Mutations in a minibinder against the endonuclease PdeM

The site on PdeM, a ligase-associated DNA damage response endonuclease from Sphingomonadales, poses a mixed chemical problem. Its strands and loops interleave nonpolar side chains with arginines, so a binder must cover a water-avoiding surface while accommodating the positive charges beside it. All structures and binding outcomes described here are computed, and none is measured.

Target sequence: MVPLLFQKTLFHPLPDGALFWPAEEALLVADLHFEKAQFFAQAGQYLPPYDSQETLRTLADAIEATGAQRLFCLGDSFHHADGITHMPDETRHMLEGLAARLEDWIWITGNHDKAPPFSFGCTLPELILRGIALRHEAMANSHQPEISGHFHPKLRLRTRGQSIARRCFLTNGNKLILPAFGALTGGLDAGHPAIHAVMPGPVTALVPSGERLLRFPVTAKVAA

Starting binder: DKFGATSLEDLDFGPLPVQVQASVEVDLGGKTVRASLLALRDPDESEPDQYLLAVEDPDDPYINFYQIPAEALGEDDTDPEALLARAVEILRAQ

Co-folded model of the target and the binder:
Amino acid sequence: MVPLLFQKTLFHPLPDGALFWPAEEALLVADLHFEKAQFFAQAGQYLPPYDSQETLRTLADAIEATGAQRLFCLGDSFHHADGITHMPDETRHMLEGLAARLEDWIWITGNHDKAPPFSFGCTLPELILRGIALRHEAMANSHQPEISGHFHPKLRLRTRGQSIARRCFLTNGNKLILPAFGALTGGLDAGHPAIHAVMPGPVTALVPSGERLLRFPVTAKVAA
Amino acid sequence: DKFGATSLEDLDFGPLPVQVQASVEVDLGGKTVRASLLALRDPDESEPDQYLLAVEDPDDPYINFYQIPAEALGEDDTDPEALLARAVEILRAQ
Repeated sequence: MVPLLFQKTLFHPLPDGALFWPAEEALLVADLHFEKAQFFAQAGQYLPPYDSQETLRTLADAIEATGAQRLFCLGDSFHHADGITHMPDETRHMLEGLAARLEDWIWITGNHDKAPPFSFGCTLPELILRGIALRHEAMANSHQPEISGHFHPKLRLRTRGQSIARRCFLTNGNKLILPAFGALTGGLDAGHPAIHAVMPGPVTALVPSGERLLRFPVTAKVAA
Repeated sequence: DKFGATSLEDLDFGPLPVQVQASVEVDLGGKTVRASLLALRDPDESEPDQYLLAVEDPDDPYINFYQIPAEALGEDDTDPEALLARAVEILRAQ
């Protein structure tokens, strides 16, 4: 696992978009978007039916690889308001099975999300842990060190005829924004003005690759 | 290799063709690092329009990447080692 020092604290950013916090035995994930495929199927559009199960398998692998005992979910865990109540039994059993392997499961919802209707987990609008705030969305004009999600940042590399986008972590040294953990989620370019409005100063995109951490300075794009 | 086991060409850039054009060990801020010039080009193009300058530190798992438009390196010279030397000088000026 590659090291990242953020606010004098050791973390390990993972290729799947999770962030491991060894001192807390905690895994942090953002924007899980469970049941996105079921939502589109109800509207007559089919995506692969395994997207929530694939997300859960990836999450299980990250928990096993890190030995995490605690999970923080940084908002947007469900695609729509009633996605929890329509979760297939097999998917629900996978989710409950993961929760049973952990000491703590914490849903960080912000002020707008509802608590999931499960018998496990704790729901908080935010949490400050070791001087670092865990939030769904970054707080503008705050000096509190923070980790958040919401924006689904993507790093884009372009040629004349091609463009690729990679999920990335973003930091200015005081704020750290996680990518979305669910692979079917859209996102914002790392240079998007909305991100830089809440993350002043020099911004760096971080991409874990094998035993290396790729670092790209990011310049805010001018709004048209 | 003292800069790590992962080759720069083994890094996952997706479908984008990335080729190491040249590499050199240089002193940056009193520390010896490896600077490499990577070309980003479409398969049908003879010249790249973008380069990446990759900077590897032997004591650090980080690779710092800097995007450099091809026009910033001079359009008259196709020698990869000369282009790399110019990219390093641009970085030193920052």

In the starting model, binder residues 61 to 65, mostly in the fourth strand, pair through backbone hydrogen bonds with target Leu213 and Arg215. Binder loops reach a second target segment, from Leu157 to Arg166. Residues numbered up to 94 are the binder's unless marked otherwise, and higher numbers are always the target's. Each step mutates the template, meaning the best design so far.

1. D49L scores below the template. The binder's loop aspartate forms a salt bridge with target Arg160 and a hydrogen bond to its backbone, whereas leucine keeps only the packing against Thr159. Binder Asp42 also loses its hydrogen bonds to Thr159 and Gly161. The carboxylate probably helps secure this target loop in a way that a hydrocarbon cannot.

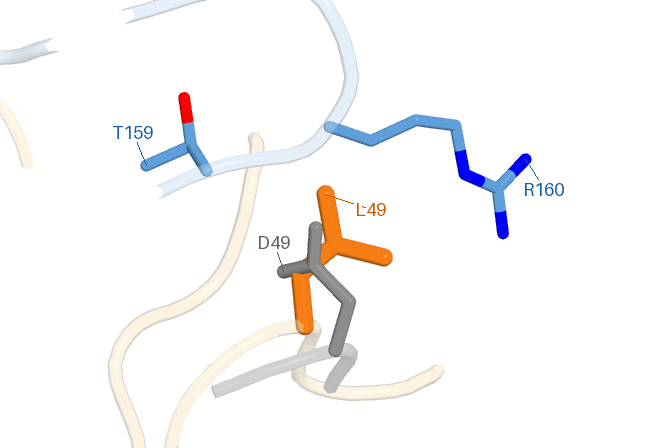
D49L near target Thr159 and Arg160, with the old binder laid onto the new pose (old side chain gray, new one orange, target residues blue). These views use one predicted model apiece and draw its polar contacts as dashes; some don't hold up in repeat predictions, and the text doesn't count them.

2. E45Q scores about level with the template and is not kept. Neither side chain makes lasting contact with the target from this loop position, so its charge appears dispensable. The salt bridge from binder Asp49 to Arg160 also disappears, suggesting that its loss alone does not explain step 1.

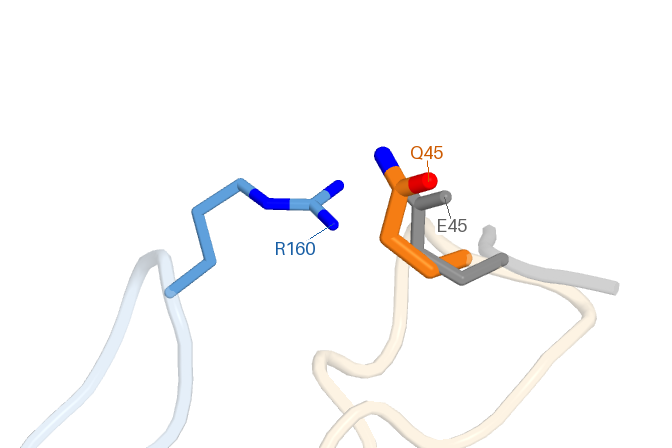
E45Q, shown with target Arg160.

3. F3Y, P17S, E45Y and F65Q together score far below the template. The variant has no reliable modelled position on the target. Glutamine replaces a ring that rests on target Leu214 and Phe216, a plausible loss of nonpolar packing, but its effect cannot be separated from the other mutations.

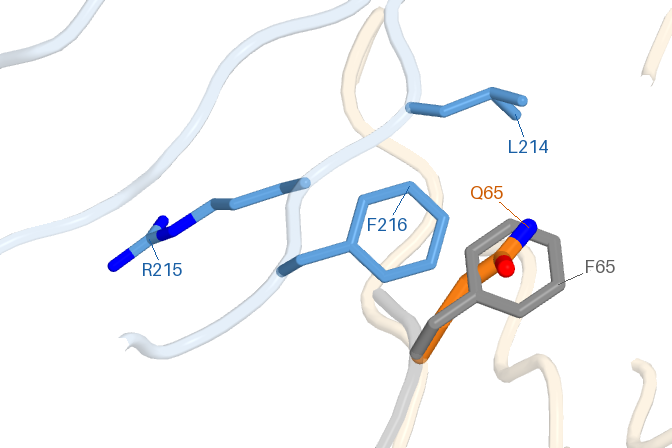
F65Q, shown with target Leu214, Arg215 and Phe216.

4. F65Y alone scores far below the template. Tyrosine preserves the strand's packing on target Leu214 and Phe216 and its backbone pairing with Arg215, so the local contacts do not explain the drop. The added hydroxyl may be costly to bury against this nonpolar patch. Contacts also shift elsewhere, including the loss of binder Glu56's salt bridge to Arg212.

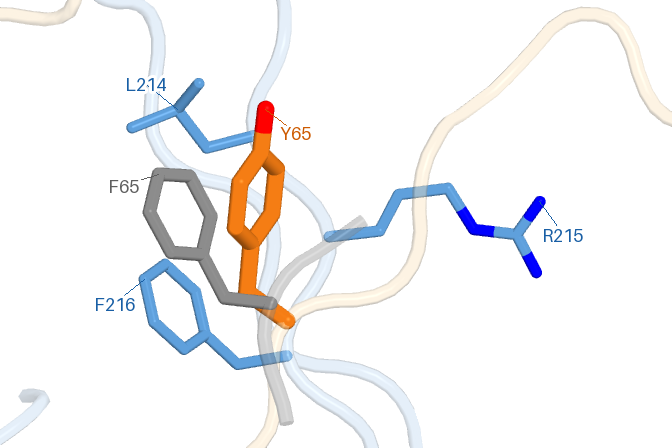
F65Y beside target Leu214, Arg215 and Phe216.

5. With L16W, P61F, I63Q and Y66V, the design scores far below the template, and its placement becomes uncertain. In the template, Pro61 lies against target Val2 and Pro3, Ile63 against Arg212 and Leu214, and Tyr66 against Pro217, while Leu16 meets the second segment. Altering so much of the paired stretch may disrupt it, although no single mutation can be blamed.

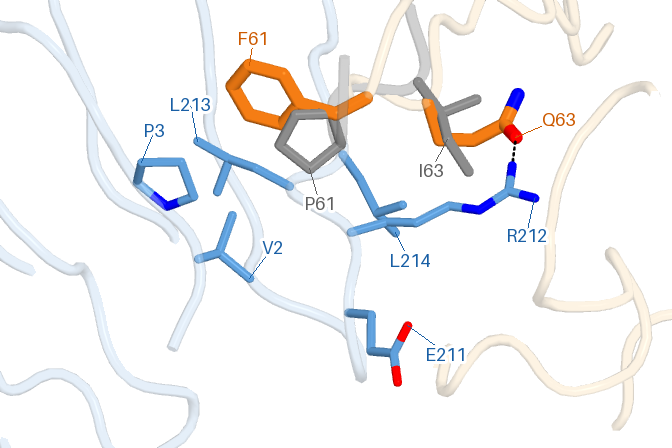
I63Q and P61F, with target Val2, Pro3 and Glu211 through Leu214.

6. The combination G14D, L16E, F65L and Q67F scores below the template. Loop residue 16 trades target Leu157, Gln162 and Ile164 for Arg158, and residue 14 stays at the margin. In the fourth strand, Leu65 retains the phenylalanine's contacts and Phe67 gains packing on Leu157 and Phe216. Binder Asp42 loses its hydrogen bonds to the target. Losses in the loops may outweigh the added packing, but the cause is not isolated.

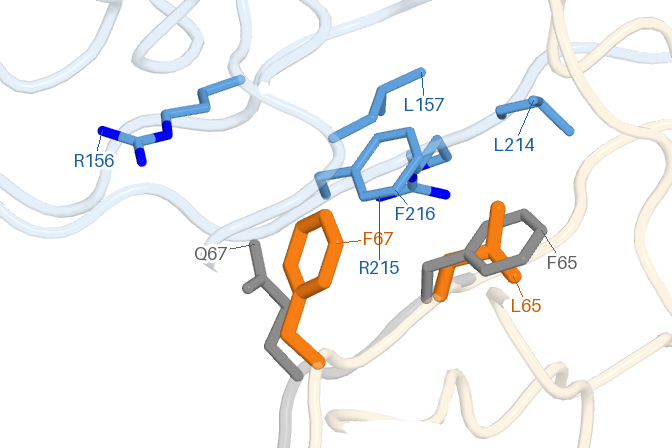
F65L and Q67F, with target Arg156, Leu157 and Leu214 through Phe216.

7. L40E, Y62R, N64L and F65L score far below the template and yield no dependable model of the complex. Leu40 and Asn64 only graze the target, but Tyr62 hydrogen-bonds to the backbone of target Pro3 and lies against Leu213 and Arg215. An arginine there could be repelled by Arg215, one possible cause among several.

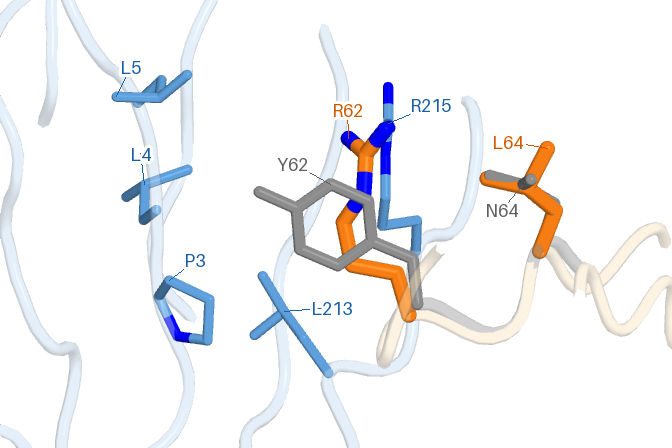
Y62R and N64L laid onto the earlier design's pose, with target Pro3, Leu4, Leu5, Leu213 and Arg215.

8. Q50E scores about the same as the template and is set aside. Both side chains merely brush target Arg158 from the third strand, and the glutamate forms no salt bridge. Binder Phe13 gains packing while Asp42 loses hydrogen bonds. Simply placing an acid near an arginine seems insufficient.

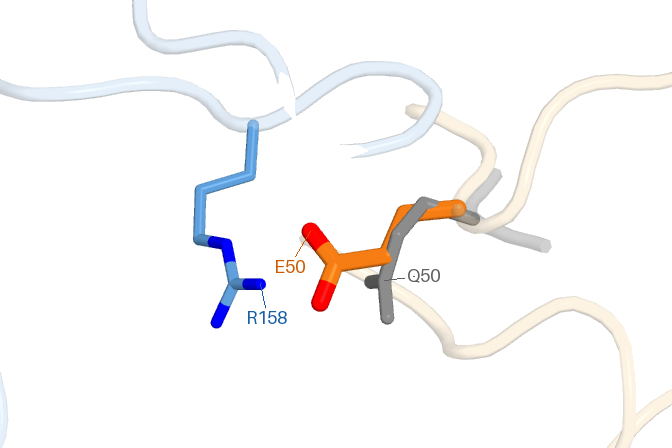
Q50E beside target Arg158.

9. Together, F13H, D42N, N64A and F65Y score far below the template, and the binder cannot be placed with confidence. F65Y may suffice to explain this, given step 4. The set also alters Phe13, which covers target Leu157, and Asp42, which bonds to Thr159 and Gly161.

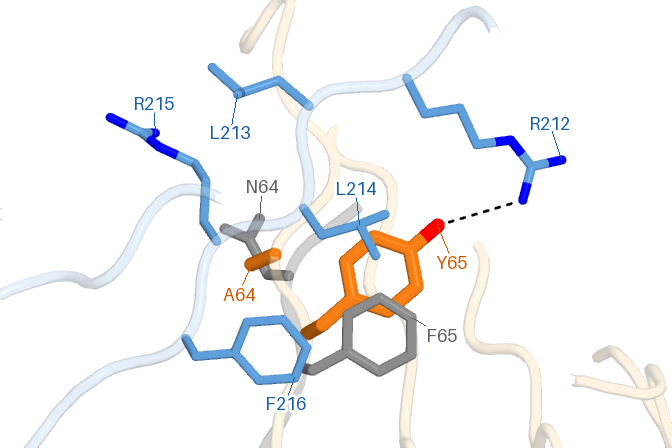
F65Y and N64A, with target Arg212 through Phe216.

10. Y66F scores roughly even with the template, which stays unchanged. Either ring rests on target Pro217 and no other contact moves, so the hydroxyl appears unnecessary at this strand position.

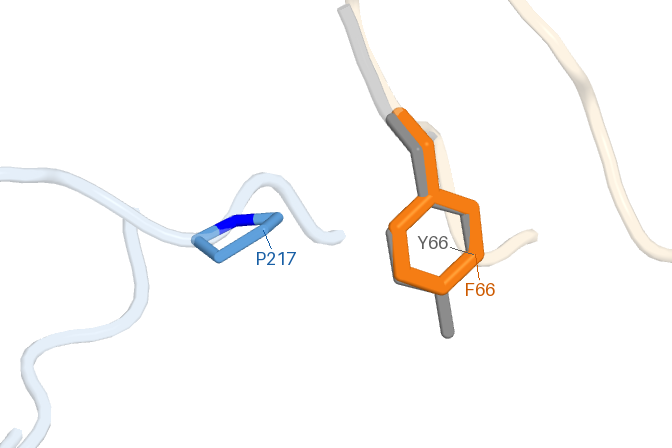
Y66F beside target Pro217.

11. I63Y scores far below the template, leaving no trustworthy bound arrangement. Isoleucine sits in the middle of the paired stretch, with its backbone bonded to target Leu213 and Arg215 and its side chain against Arg212 and Leu214. Its compact, branched shape probably fits here more readily than a long aromatic group.

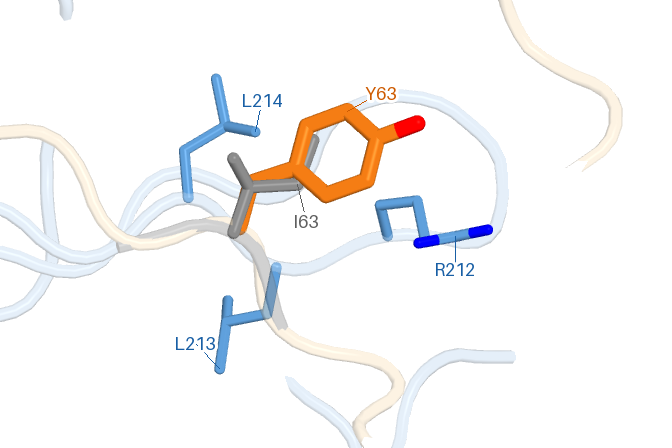
I63Y, shown with target Arg212, Leu213 and Leu214.

12. R41L scores above the template and is carried forward. This second-strand position is peripheral: arginine skims target Thr159, and leucine skims Gln162. Elsewhere, binder Thr6 and Leu11 gain packing on Arg212 and Asp12 gains a backbone hydrogen bond to Ser209, while Phe13 leaves Leu157. Direct contacts do not explain the gain, though removing a positive charge near an arginine-rich surface may help.

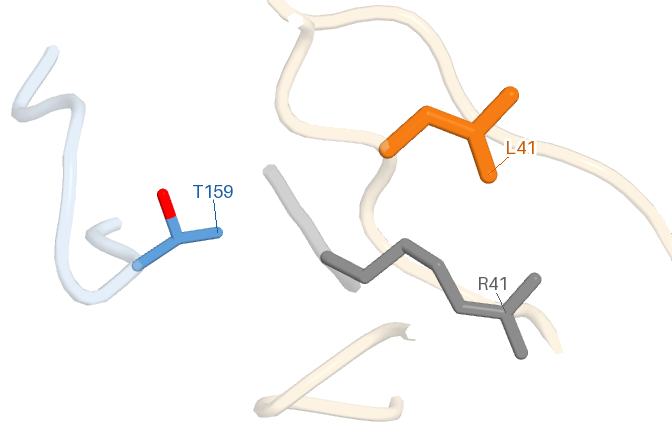
R41L, shown with target Thr159.

13. F65L scores on a par with the new template and is not adopted in this step. Leucine maintains the packing on target Leu214 and Phe216 and the backbone bond to Arg215. Set against F65Y, this suggests that the position needs nonpolar character more than an aromatic ring.

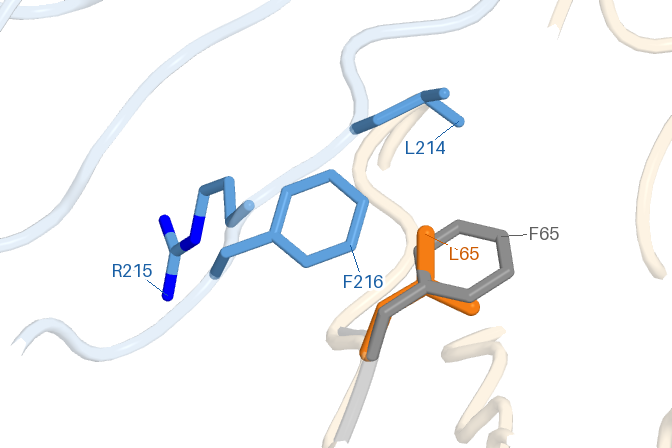
F65L beside target Leu214, Arg215 and Phe216.

14. T6R, P17T, N64D and F65L jointly score above the template, and all four are carried forward. Where Asn64 scarcely reaches target Arg215, Asp64 forms a salt bridge from the paired strand. Residue 6 gives up its packing on Arg212, Thr17 has no steady partner, and Leu65 keeps the existing contacts. Binder Phe13 shifts from Leu214 to Leu157 and Phe216. The new salt bridge is a plausible source of the gain, but N64D is never tested alone.

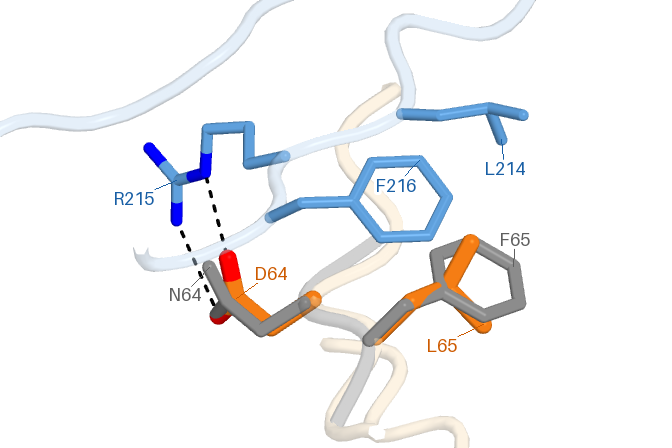
F65L and N64D, with target Leu214, Arg215 and Phe216.

15. A variant with F13L, P58D, I63Y and Y66V scores below the template. Leu13 holds target Leu157 but loses Phe216, Val66 no longer reaches Pro217, and residue 58 remains out of steady contact. Tyr63 keeps the strand pairing and adds a hydrogen bond to Arg212, so unlike in step 11 it can be accommodated. The decline may reflect the smaller side chains at 13 and 66, a remaining cost of Tyr63, or both.

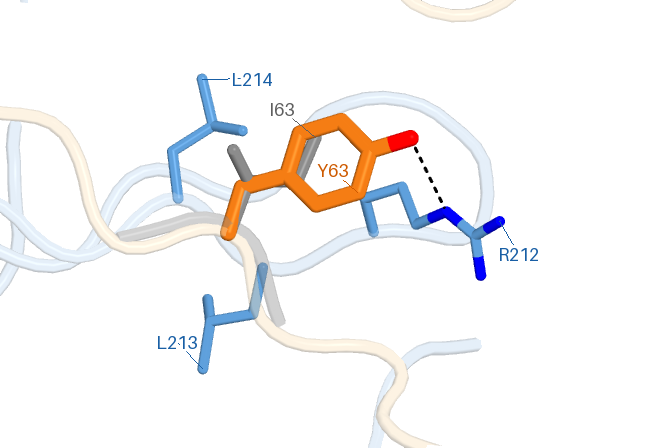
I63Y beside target Arg212, Leu213 and Leu214.

16. L16D scores about level with the template and is not kept. The loop leucine lies against target Thr159, Gln162 and Ile164, whereas aspartate has no persistent contact. Binder Thr17 replaces Pro15 against Ile164 and Phe13 gains Leu214, so rearrangement nearby may compensate.

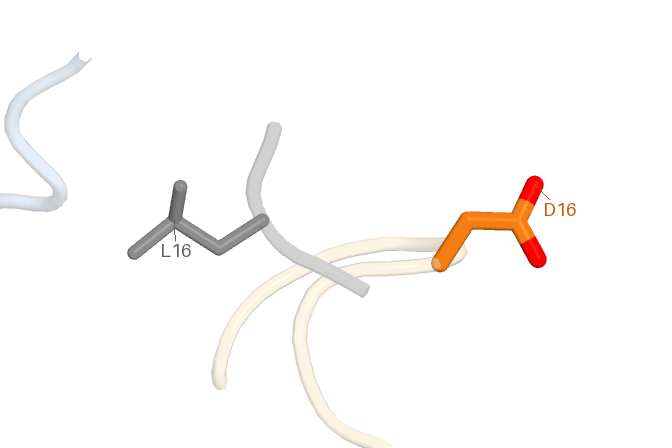
L16D, with the old binder laid onto the new pose and no target residue close enough to draw.

The best design comes from step 14 and carries T6R, P17T, R41L, N64D and F65L. It scores far above the starting binder, and its interface is predicted with confidence.

Final binder: DKFGARSLEDLDFGPLTVQVQASVEVDLGGKTVRASLLALLDPDESEPDQYLLAVEDPDDPYIDLYQIPAEALGEDDTDPEALLARAVEILRAQ

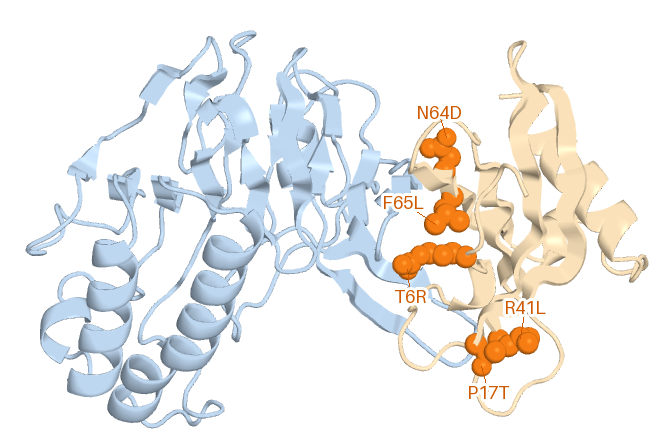
The final complex, with the target pale blue, the binder pale orange and side chains that differ from the start as orange spheres.

The predictions favor a binder that pairs its backbone with target Leu213 and Arg215 and covers the nonpolar surface alongside. Binder Pro61 and Tyr62 meet the target's N-terminus and Leu213. Position 63 does best with isoleucine, position 65 accepts leucine or phenylalanine, and position 66 reaches Pro217 with either tyrosine or phenylalanine. Phe13 extends the packing to Leu157 and Phe216, while Leu16 appears replaceable.

Around this core, the favored design puts acids where they engage the target directly: Asp42 at Thr159 and Gly161, Asp49 at Arg160, Glu56 at Arg212 and Asp64 at Arg215. Leucine is preferred to arginine at binder position 41, whereas changing the charge at 45 or 50 brings no clear benefit. The predictions disfavor tyrosine at 63 or 65, leucine in place of Asp49, and the tested combinations that replace Pro61 or Tyr62.